Fitting a minibinder to a DUF6968 protein

A surface that mixes exposed hydrocarbon with polar backbone and charged side chains poses an awkward chemical problem. Covering the greasy parts releases water, but any polar group covered along with them needs a new partner. This site on a DUF6968 domain-containing protein from Nitrobacteraceae presented such a mixture to an 87-residue minibinder. All structures and binding effects described here were predicted by computation, and none was measured in a laboratory.

Target sequence: MLIAERILRLQRGDTHHGVPVRVFLPVAGQAAWSCGWEIHWPGSIRSGTALGHDALQALVLALQAIGAQLYASDAHAAGELSWTNGRRGYGVPVSRLIRDRLEGDDAETL

Starting binder: SRRRLDGPARELLERRVREMEEAYRRVKRRVEETGDPEGARILERIREAREELYRIIFDPEALYEGAGVSVQIASEIILAAVYRLLR

Each design was compared with the template, meaning the best binder up to that point. Substitutions were always in the binder, and target residues are labelled as such.

The first design changed A to I at position 81, in helix 4, and was predicted to be tolerated. Alanine had no steady contact, and the larger isoleucine only grazed target A72, which probably added too little to matter. The starting binder remained the template.

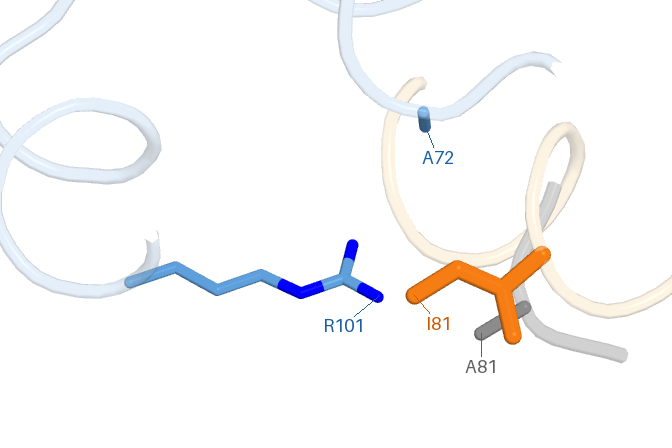
A to I at position 81, with the old side chain in gray, the new one in orange, and target A72 and R101 in blue. Throughout, dashed lines are the polar contacts of just the one model drawn; some don't hold up in repeat predictions, and the text doesn't count them.

Changing A to D at position 74, also in helix 4, left the ranking about level. Both residues only brushed target L97, suggesting that the new charge could stay in water. The substitution was not kept.

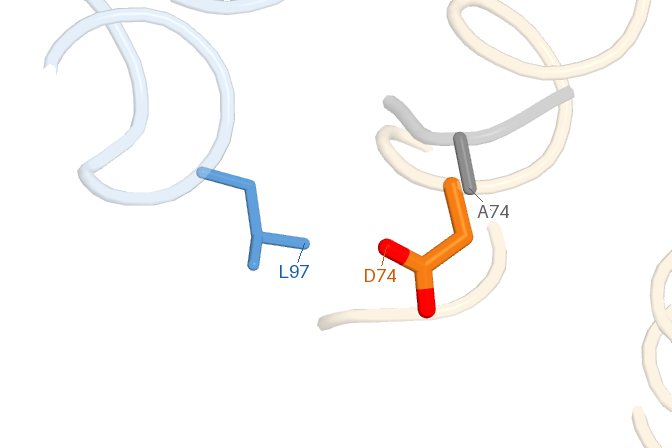
A to D at position 74, beside target L97.

The next design, A to Q at position 74, ranked alongside the template. Glutamine packed against target L97, while binder L5 and P60 lost their contacts with target A31. Gain and loss may have cancelled, and alanine stayed.

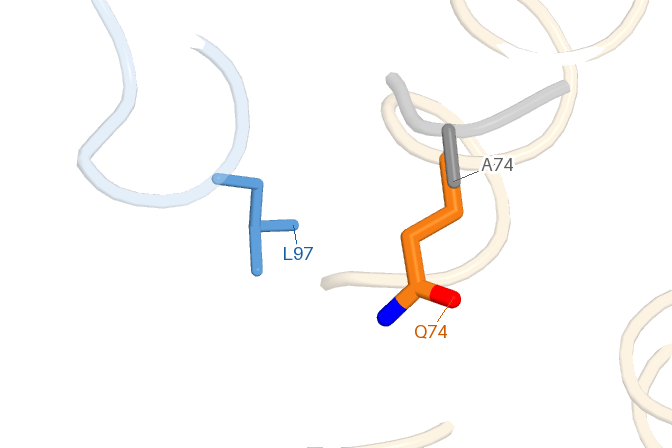
A to Q at position 74, with target L97.

Pairing Y to F at position 64 with R to M at position 87 was predicted to be neutral. In helix 3, phenylalanine gave up tyrosine's hydrogen bond to target H53 but lay against target A32, G52 and H53. At the binder's end, methionine lost the salt bridge to target D74. Elsewhere, binder R84 gained packing on target A72, and binder P60 lost it on target A31. The two effects could not be separated, and neither substitution was retained.

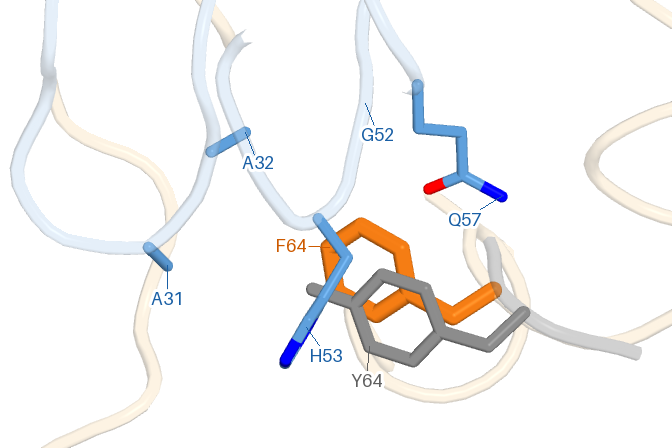
Y to F at position 64, among target A31, A32, G52, H53 and Q57.

A design combining V to R at position 69 and I to L at position 77 was predicted to improve binding. Both sat in helix 4. Arginine kept valine's contact with target L61 and also reached target Q57, a reminder that its long carbon stem can pack too. Leucine kept the contact with target I98 and added target A68. Broader coverage plausibly helped, though neither substitution could be credited alone. This design became the template.

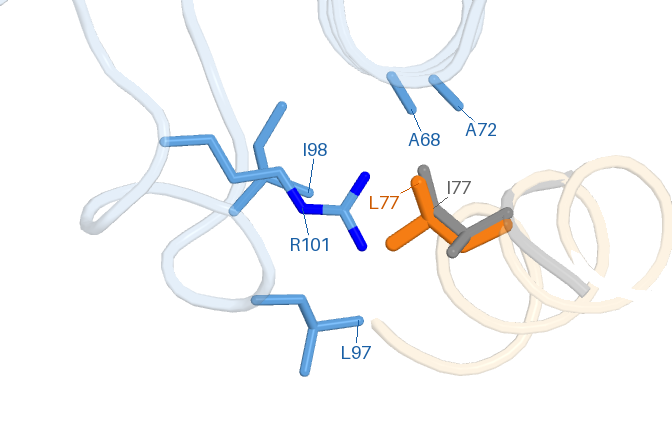
I to L at position 77, near target A68, A72, L97, I98 and R101.

Swapping E to K at position 61, in helix 3, made little difference in silico. Neither residue held a steady target contact, which may explain why even a charge reversal went unnoticed. Glutamate stayed.

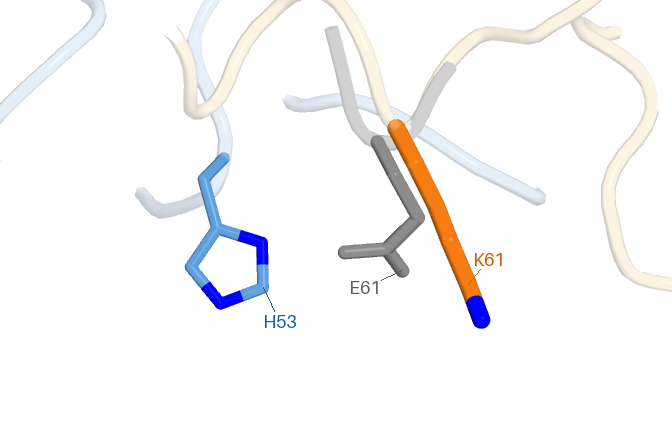
E to K at position 61, with target H53.

The design with Y to L at position 64 outperformed the template in silico. In that template, tyrosine simply rested against target H53, without its original hydrogen bond, and leucine did the same. An aromatic ring thus seemed unnecessary, but the contacts did not explain the gain. Leucine was carried forward.

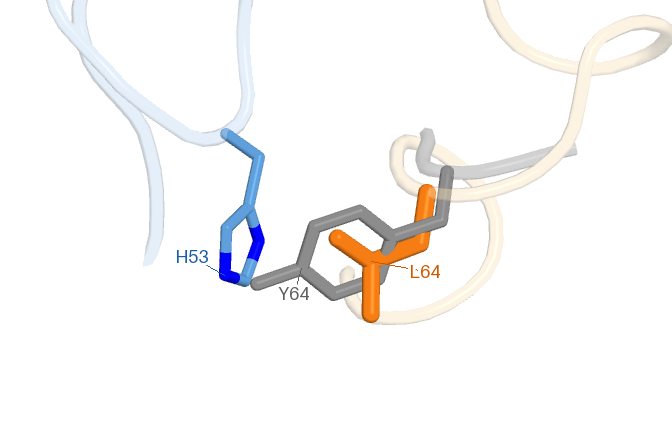
Y to L at position 64, beside target H53.

Together, R to F at position 4 and L to F at position 77 ranked far lower. In the opening loop, position 4 lost its backbone hydrogen bond to target Q30. Binder L77 had nestled against target A68, L97 and I98, and phenylalanine traded target L97 for A72. Binder E76 gained a contact with target W37. Either substitution could have caused the drop, and both were discarded.

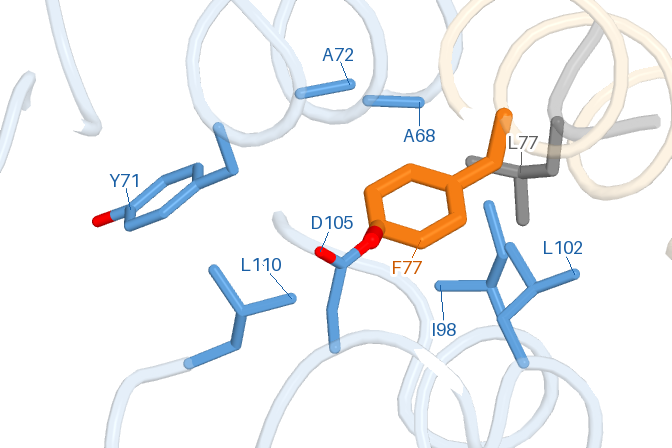
L to F at position 77, with target residues including A68, Y71, A72 and I98.

On its own, L to Y at position 77 was predicted to impair binding. Like phenylalanine, tyrosine touched target A68, A72 and I98 but lost target L97. This suggested that a flat ring fitted the aliphatic patch less well than branched leucine, which stayed.

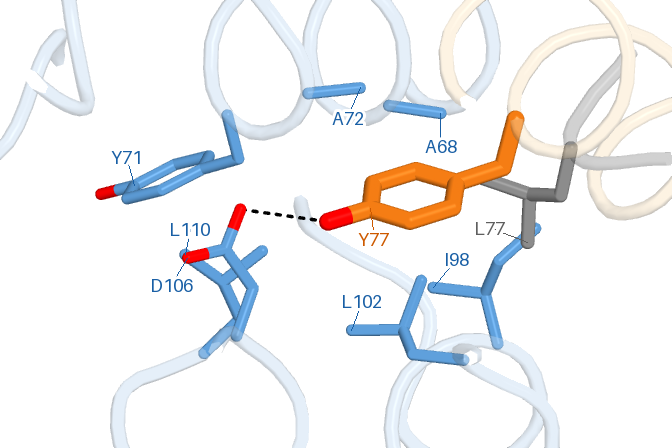
L to Y at position 77, with target residues including A68, Y71, A72 and I98.

Changing D to S at position 6, in the opening loop, ranked lower. Aspartate had both hydrogen-bonded to the backbone of target Q30 and packed against that residue. Serine still made a hydrogen bond to it but lost the packing, perhaps because it was too short. The template was unchanged.

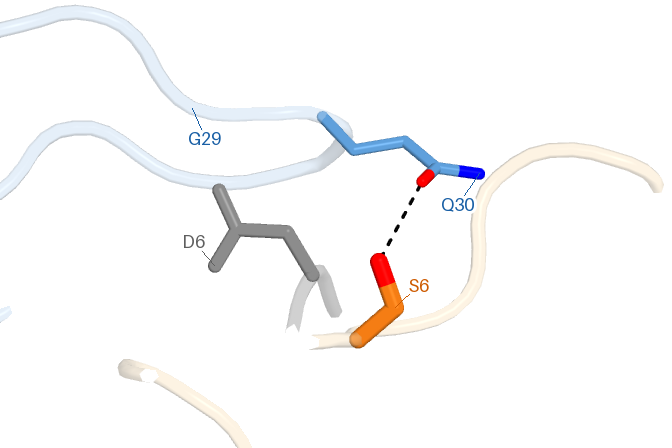
D to S at position 6, near target G29 and Q30.

The substitution A to W at position 74 was predicted to be highly damaging. Alanine had only skimmed target L97, and with tryptophan the binder could not be placed reliably. Since aspartate and glutamine had been tolerated on an earlier template, bulk was the likely problem. Alanine stayed.

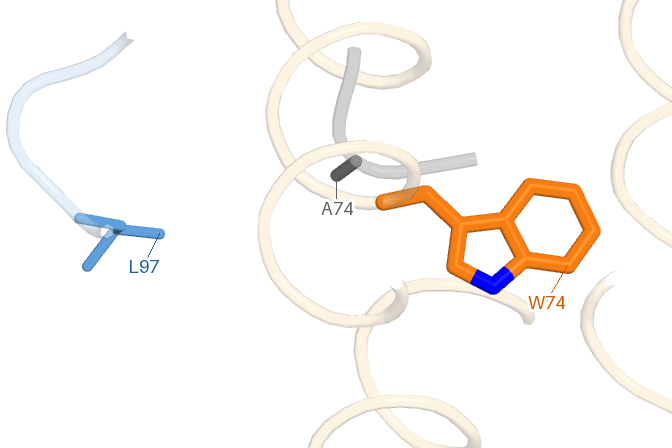
A to W at position 74, beside target L97.

A design with Q to I at position 72, in helix 4, greatly underperformed in silico and was dropped. Glutamine had packed against L51 in a target strand and hydrogen-bonded to its backbone. Isoleucine touched target A50 instead. Its side chain cannot form hydrogen bonds, so it may have left that backbone without a partner.

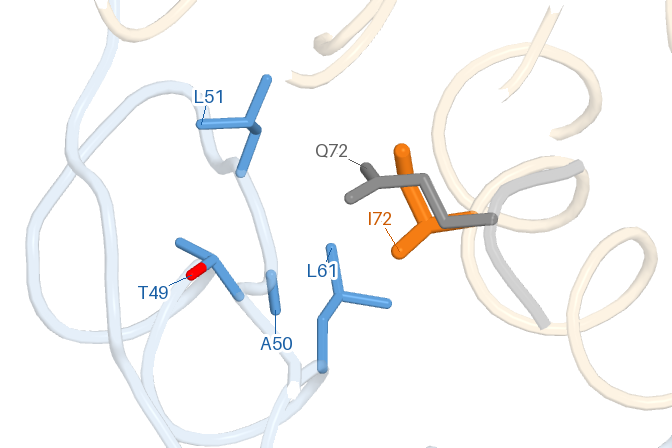
Q to I at position 72, with target T49, A50, L51 and L61.

Combining I to E at position 73 with A to E at position 80 ranked far lower. Binder I73 had sat among target Q64, A65, S95 and L97, whereas binder A80 had scarcely reached target A72. No dependable model of the new complex emerged. Burying a charge at position 73 was a plausible cause, but it was not tested alone. Neither substitution was kept.

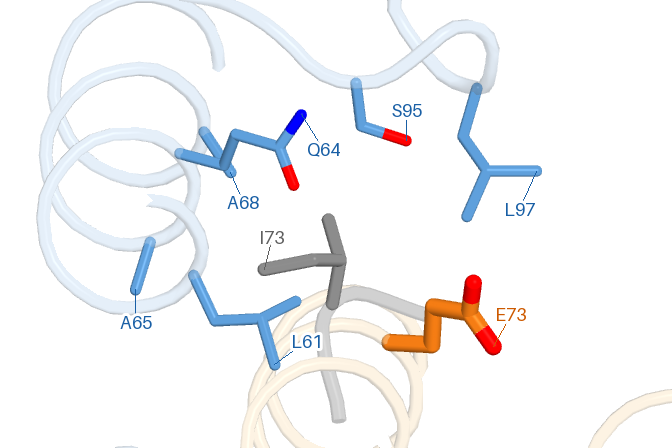
I to E at position 73, laid onto the template's pose among target L61, Q64, A65, A68, S95 and L97.

Changing Q to E at position 72 was predicted to impair binding severely, and the binder's placement became uncertain. Glutamate has nearly the shape of glutamine but is charged and normally cannot donate a hydrogen bond. Alongside the isoleucine result, this suggested that the backbone of target L51 was best served by a neutral amide. Glutamine stayed.

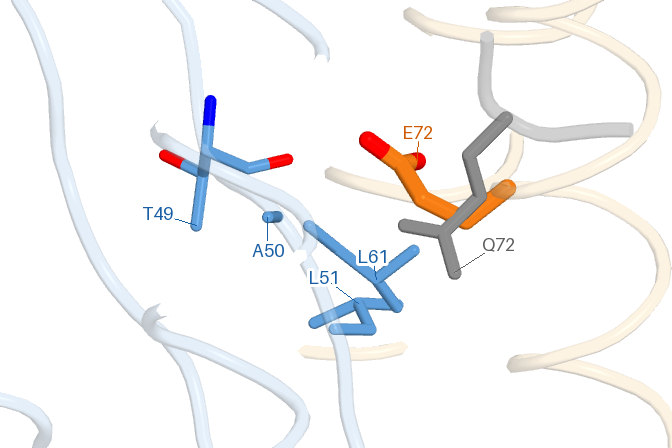
Q to E at position 72, near target T49, A50, L51 and L61.

The design carrying L to S at position 63, in helix 3, ranked far below the template and was set aside. Leucine had covered target L51 and G52 while its backbone hydrogen-bonded to target Q57. The serine version gave no trustworthy arrangement, probably because a small polar group could not replace that hydrophobic cover.

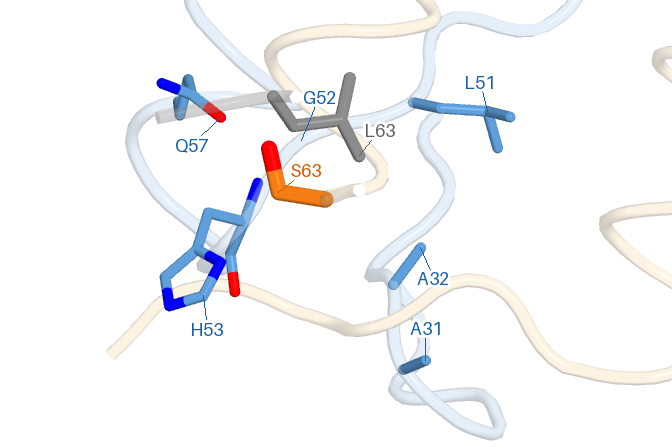
L to S at position 63, laid onto the template's pose near target L51, G52, H53 and Q57.

In helix 1, L to N at position 12 underperformed in silico. Leucine had spanned target T49 and L51. Asparagine packed against target T49 alone and hydrogen-bonded to it, while binder E76 gained a contact with target W37. The new bond may not have repaid the cost of taking an amide out of water, and the template stood.

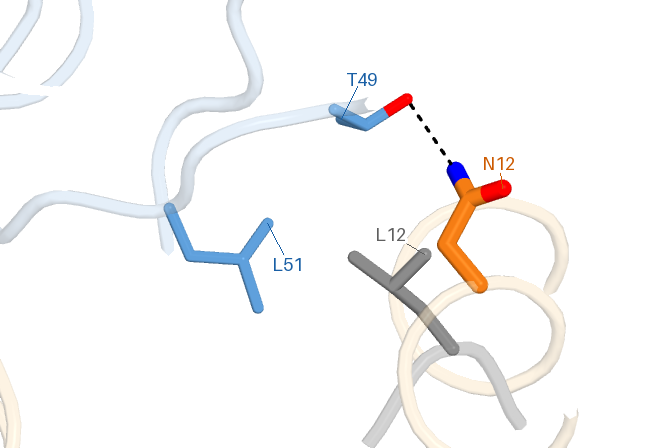
L to N at position 12, with target T49 and L51.

The substitution L to V at position 12 was predicted to be advantageous. Valine packed against target T49 alone, and binder R3 gained a contact with target A31. Because valine and asparagine both lost target L51, that loss could not explain their opposite outcomes. A compact, nonpolar side chain seemed to suit this spot, and valine entered the template.

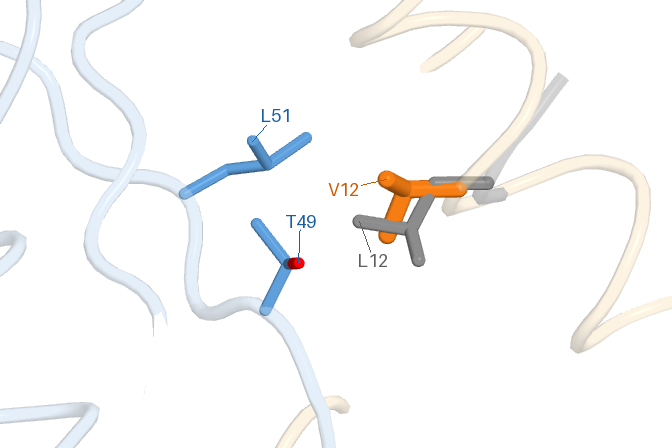
L to V at position 12, beside target T49 and L51.

Changing R to Y at position 69 ranked lower. Tyrosine met the same target residues as arginine, Q57 and L61, though binder R3 lost its contact with target A31. The local contacts offered no clear explanation, and arginine stayed.

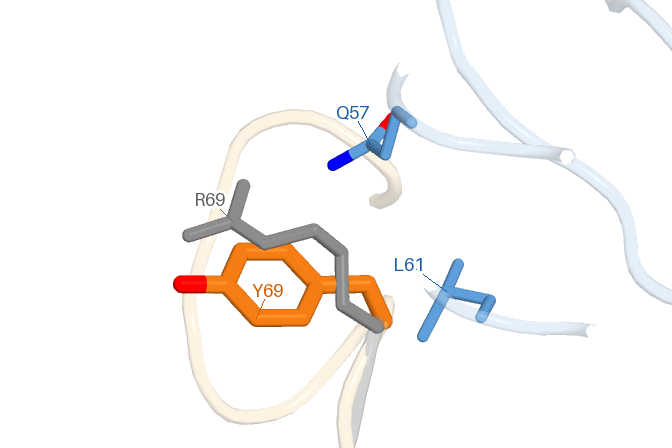
R to Y at position 69, with target Q57 and L61.

The best design overall carried four substitutions: L to V at position 12, Y to L at position 64, V to R at position 69 and I to L at position 77. It ranked far higher than the starting binder, and its interface was predicted with confidence.

Final binder: SRRRLDGPAREVLERRVREMEEAYRRVKRRVEETGDPEGARILERIREAREELYRIIFDPEALLEGAGRSVQIASELILAAVYRLLR

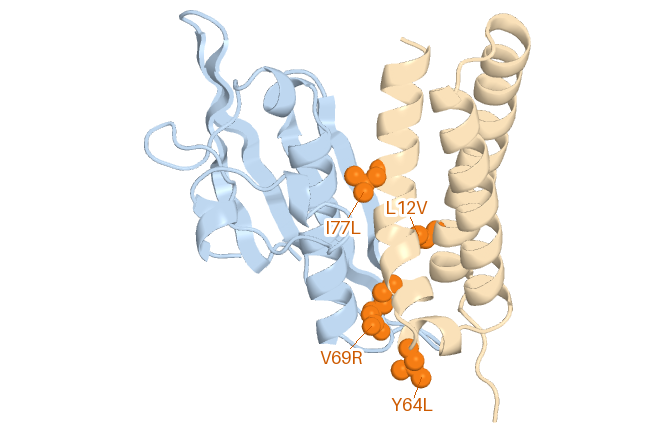
The whole final complex, with the target in pale blue, the binder in pale orange and the side chains that differ from the start as orange spheres.

The predictions favored a binder with aliphatic side chains over the target's hydrophobic patches. Binder L63 covered target L51 and G52, binder I73 lay among target L61, A65 and L97, and binder L77 met target A68, L97 and I98. Around these, they favored valine at position 12, leucine at 64 and arginine over tyrosine at 69.

The favored polar residues paired with the target's backbone: glutamine at position 72 with target L51, and aspartate at 6 with target Q30. Binder E76 also formed a modelled salt bridge with target R46 and a hydrogen bond with target Q69, though its importance was never tested. The substitutions tried at positions 61 and 81 made little difference.

The predictions argued against small polar residues at positions 12 and 63, serine at 6, tryptophan at 74, aromatic rings at 77 and loss of the amide at 72. Less certainly, since the two were tested only together, they also argued against glutamate at position 73 or 80.